Side-chain swaps in a minibinder against an NYN domain protein

The target is an NYN domain-containing protein from Actinomycetota.

Target sequence: MLVLVDAPNVRRSLWPNLSPERLVELLARWADAKGVEAIAVFDGPAPEPVAGVEVVGTGAESADDWITRRATQLSEPYVLVTSDRELRERAGGSAKRIIGGGAFARELAALV

Starting binder sequence: SNEEIAFIKSQKEKLKDDHQFEMEMLERRGASQAEKDEAFKEFVAEMTLLNEMLKAAKEAAAQ

All structures and binding outcomes described here are computed predictions, not measurements.

The first round tries F21W in the binder's first helix, and the predicted effect is neutral. Phenylalanine rests against the target's Arg85, while the larger tryptophan also reaches Arg88 and Glu89. New salt bridges form nearby, but binder Asp18 loses its hydrogen bonds to target Ser83 and Arg88. Gains and losses may cancel, and the starting sequence remains the working design.

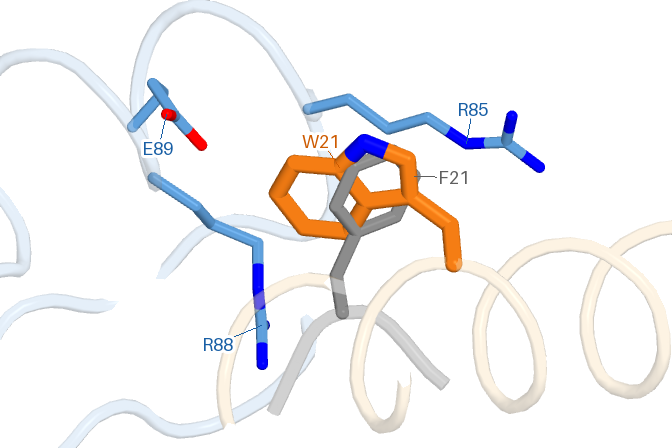
F21W beside target Arg85, Arg88 and Glu89, with the old side chain gray, the new one orange and target residues blue. In every panel, a dashed line is a polar contact in that particular model; only those that persist from model to model count as bonds in the text.

Round two, K14Q in the same helix, scores above the working design and is kept. Lysine has no stable partner, whereas glutamine lies against target Ser83 and hydrogen-bonds to it and to the Gly102 backbone. A shorter, neutral amide plausibly suits these small residues. Binder Gln11 and Arg29 also gain hydrogen bonds, to target Arg106 and the Ala95 backbone respectively.

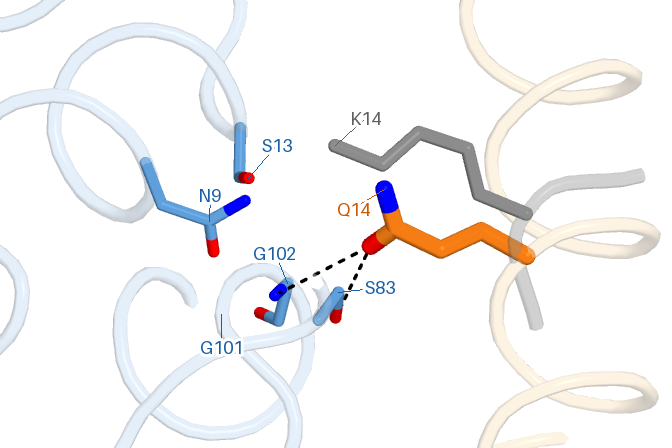
K14Q near target Ser83, Gly101 and Gly102.

For L49F, in the second helix, the predicted effect is negative. Either side chain leans on target Arg106, so the ring finds no new partner. Elsewhere, binder Glu22 loses its salt bridge to target Arg97, suggesting that the added bulk shifts the fit. Leucine stays.

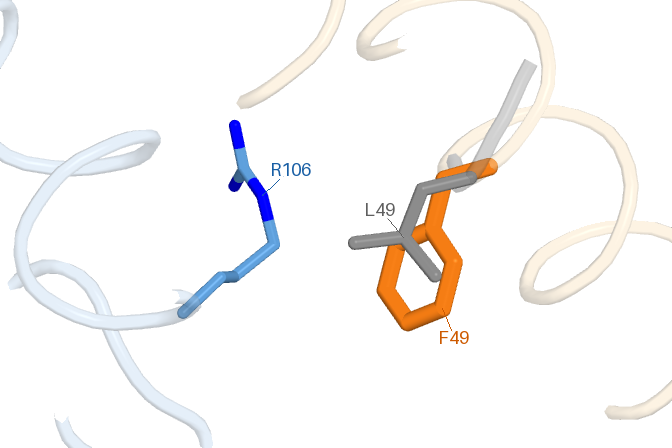
L49F beside target Arg106.

The neighboring swap L50D scores far below the working design. Leucine makes nonpolar contact with target Arg106; with aspartate, the binder cannot be placed reliably on the target. An acid might seem a natural partner for arginine, but this position probably needs to cover the arginine's hydrocarbon stem.

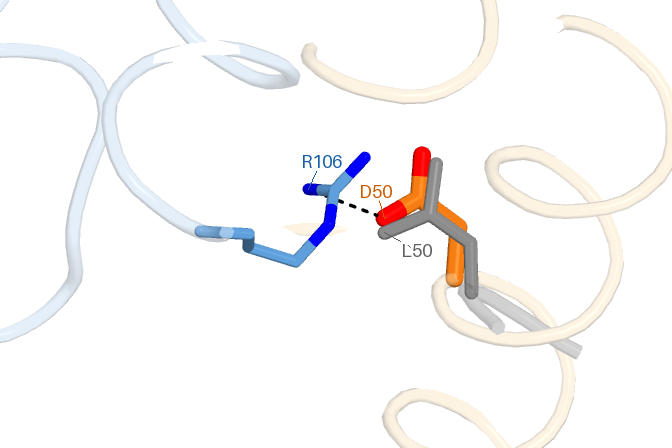
L50D with target Arg106.

Round five returns to the first helix with Q14L, and the predicted effect is negative. The leucine side chain cannot make glutamine's hydrogen bonds to target Ser83 and Gly102, and finds no lasting contact of its own. Binder Asp18 also loses some of its hold on target Arg88. Similar size is apparently not enough, and glutamine stays.

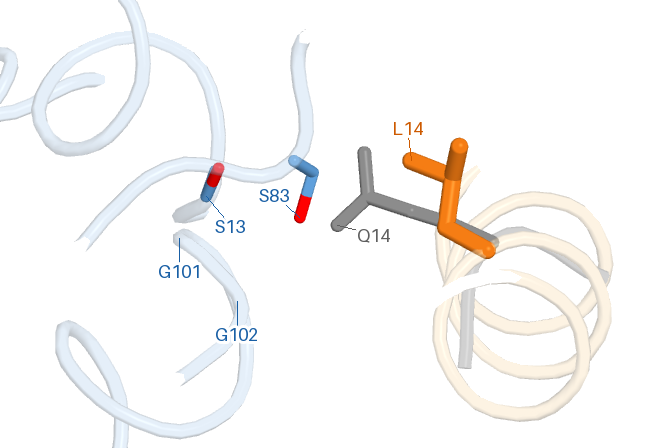
Q14L near target Ser13, Ser83 and Gly102.

Next, F21Y scores below the working design. The binder's Phe21 now lies against target Arg88 and Glu89. Tyrosine keeps both contacts, reaches Arg85, and hydrogen-bonds to Glu89 and the Arg88 backbone. These richer contacts do not explain the decline, and the swap is dropped.

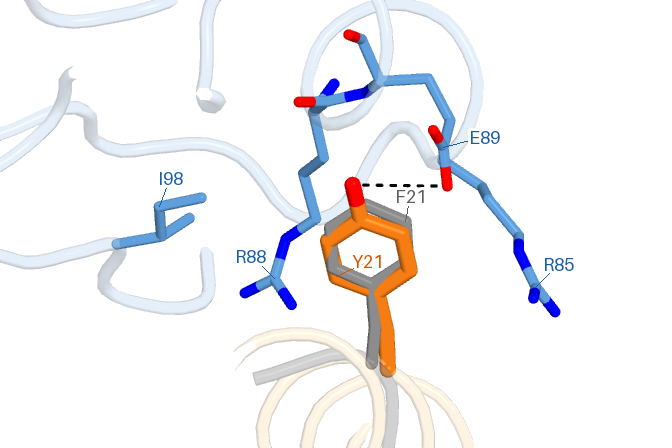
F21Y among target Arg85, Arg88, Glu89 and Ile98.

The predicted effect of D18E, also in the first helix, is negative. Aspartate hydrogen-bonds to target Ser83 and holds Arg88 through both a salt bridge and a backbone hydrogen bond. Glutamate keeps the Ser83 bond and still touches Arg88, but loses both polar links to that arginine. The extra methylene probably carries the charge out of position, and aspartate is retained.

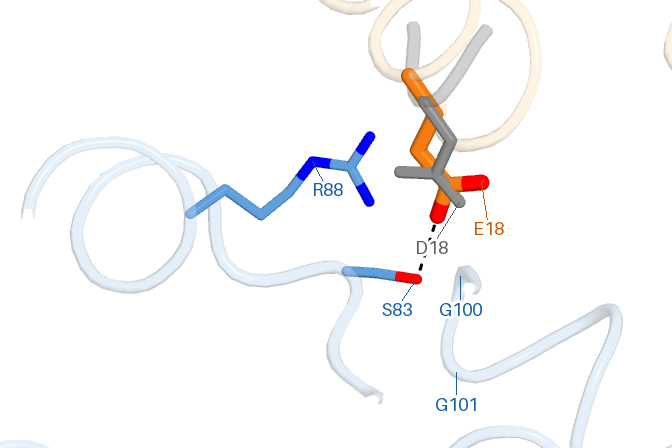
D18E near target Ser83 and Arg88.

Round eight makes M25R, farther along that helix, and scores above the working design. Methionine touches only target Gly93. Arginine lies along Ala95 and Ile98 and hydrogen-bonds to the backbone of Gly92, Ala95 and Lys96, a target loop whose carbonyl oxygens likely suit its guanidinium group. The swap is carried forward, although binder Gln14 and Arg29 give up their hydrogen bonds to target Ser83 and Ala95.

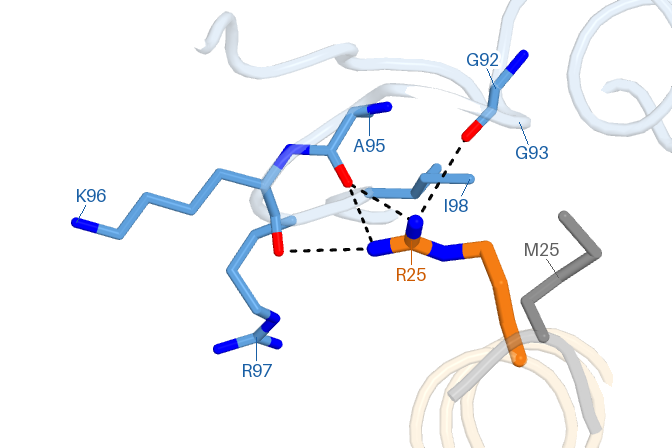
M25R beside target Gly92, Ala95, Lys96 and Ile98.

With Q11R, earlier in the first helix, the predicted effect is strongly negative. Both side chains touch target Ser13, but only glutamine hydrogen-bonds to Arg106. The swap replaces a hydrogen-bond acceptor with a positive charge near that target arginine, so repulsion may compound the loss. Glutamine remains.

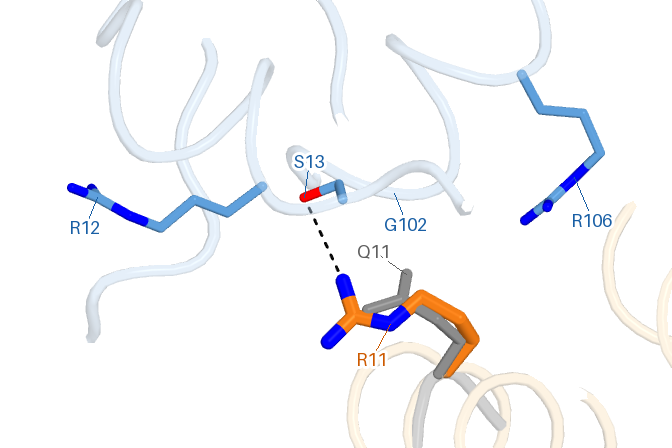
Q11R near target Arg12, Ser13 and Arg106.

In the second helix, E46W scores about level with the working design and is not adopted. Glutamate contacts target Ala103 and forms a salt bridge with Arg106. Tryptophan keeps Ala103 and trades the bridge for contact with Ile99 and a hydrogen bond to Glu107, while binder Gln14 regains its hydrogen bonds. The exchange appears roughly even.

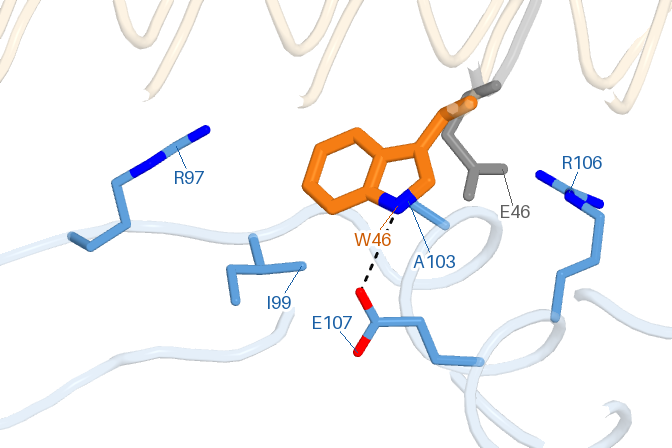
E46W among target Ile99, Ala103, Arg106 and Glu107.

Round eleven, R25E, scores far below the working design. Arginine's bonds to the target backbone at Gly92, Ala95 and Lys96 disappear, and glutamate makes no persistent contact. A carboxylate cannot donate hydrogen bonds to carbonyl oxygens and may be repelled by them, which would explain the steep fall. Arginine stays.

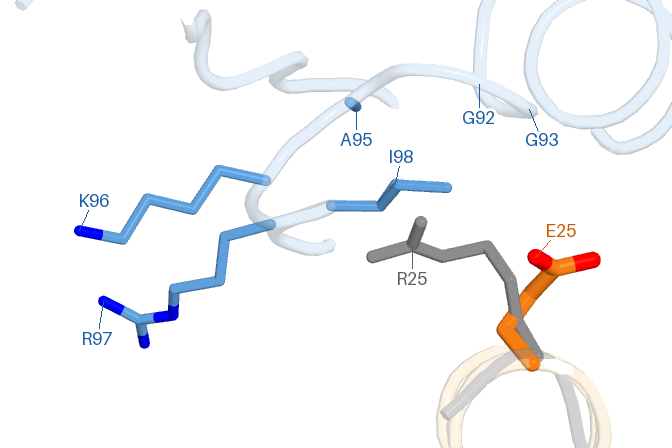
R25E beside target Gly92, Ala95, Lys96 and Ile98.

One helical turn onward, R29Q has essentially no predicted effect. Arginine only grazes target Ala95, while glutamine hydrogen-bonds to the Gly93 backbone. A bond at the rim may be worth little more than one to water, and the working design is unchanged.

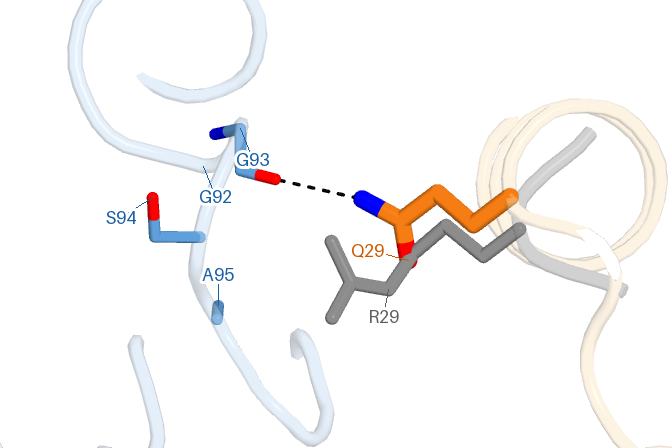
R29Q near target Gly93 and Ala95.

The predicted effect of D18T is strongly negative. Aspartate ties together target Ser83 and Arg88, but the threonine variant yields no trustworthy model of the complex and is discarded. Taken with the glutamate result, this suggests that the position needs both a negative charge and aspartate's particular reach.

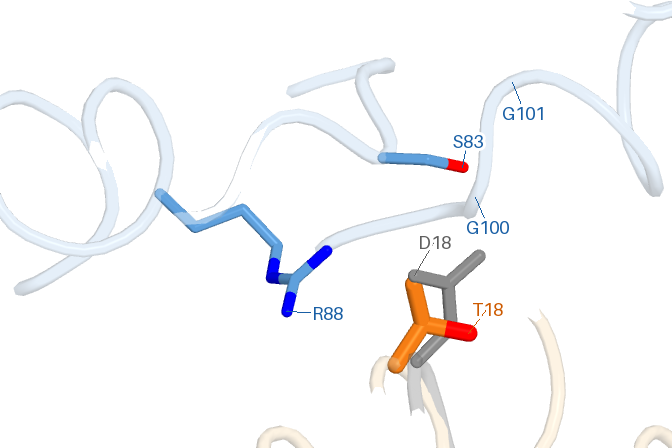
D18T with target Ser83 and Arg88.

Round fourteen, A39E in the second helix, scores above the working design and is kept. Alanine makes no sustained contact, whereas glutamate forms a salt bridge with Arg97 on a target strand. No other contact changes, so the new charge pair is the likely source of the gain.

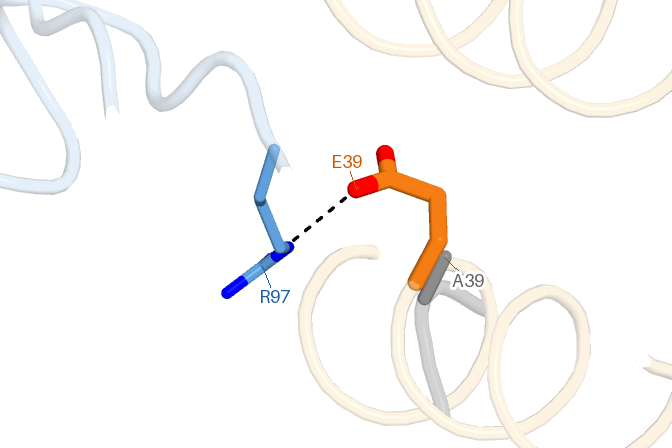
A39E beside target Arg97.

For E46F, the predicted effect is negative. The ring lies against target Gly102, Ala103 and Arg106, but glutamate's salt bridge is gone, and binder Gln11 and Leu50 lose their own contacts with Arg106. Unlike tryptophan, phenylalanine offers no side-chain hydrogen bond in return and seems to disturb its neighbors. Glutamate is retained.

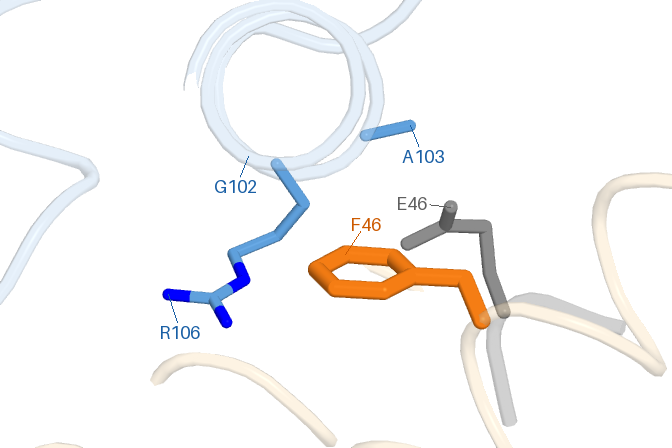
E46F near target Gly102, Ala103 and Arg106.

The swap E38G, also in the second helix, scores about the same as the working design and is left out. Glutamate only brushes target Arg97 and glycine has no regular partner, so there is probably little to lose.

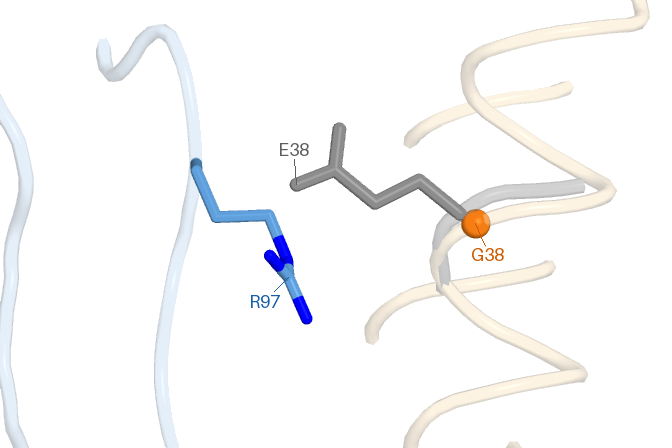
E38G near target Arg97.

The best design overall carries K14Q, M25R and A39E. It scores far above the starting binder, and its interface is predicted with confidence.

Final binder sequence: SNEEIAFIKSQKEQLKDDHQFEMERLERRGASQAEKDEEFKEFVAEMTLLNEMLKAAKEAAAQ

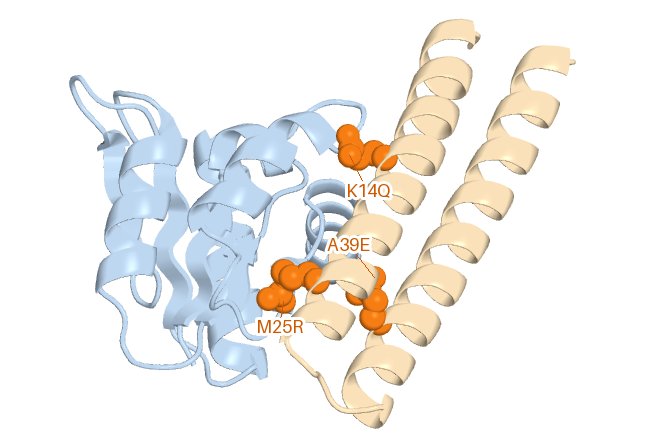
The final complex, with the target pale blue, the binder pale orange and side chains that differ from the start as orange spheres.

The predictions favor a binder that meets this target's arginines with well-placed acids and nonpolar surfaces, and its exposed loop backbone with hydrogen-bond donors. On the binder's first helix, that means Asp18 for target Ser83 and Arg88, Arg25 for the target loop from Gly92 to Lys96, and neutral amides at positions 11 and 14. Binder Phe21 covers target Arg85, Arg88 and Glu89, while binder Phe7, never varied, lies against target Ser13, Leu14 and Trp15. On the second helix, Glu39 pairs with target Arg97, and the binder's Glu46, Leu49 and Leu50 surround target Arg106.

The predictions weigh most heavily against arginine at binder position 11, threonine at 18, and an acid at 25 or 50. They also disfavor leucine at 14, glutamate at 18, tyrosine at 21, and phenylalanine at 46 or 49. Tryptophan is tolerated at 21 and 46 without benefit, as are the swaps tried at 29 and 38. Each predicted gain comes from giving an idle or lightly engaged position a polar group that complements the nearby target surface.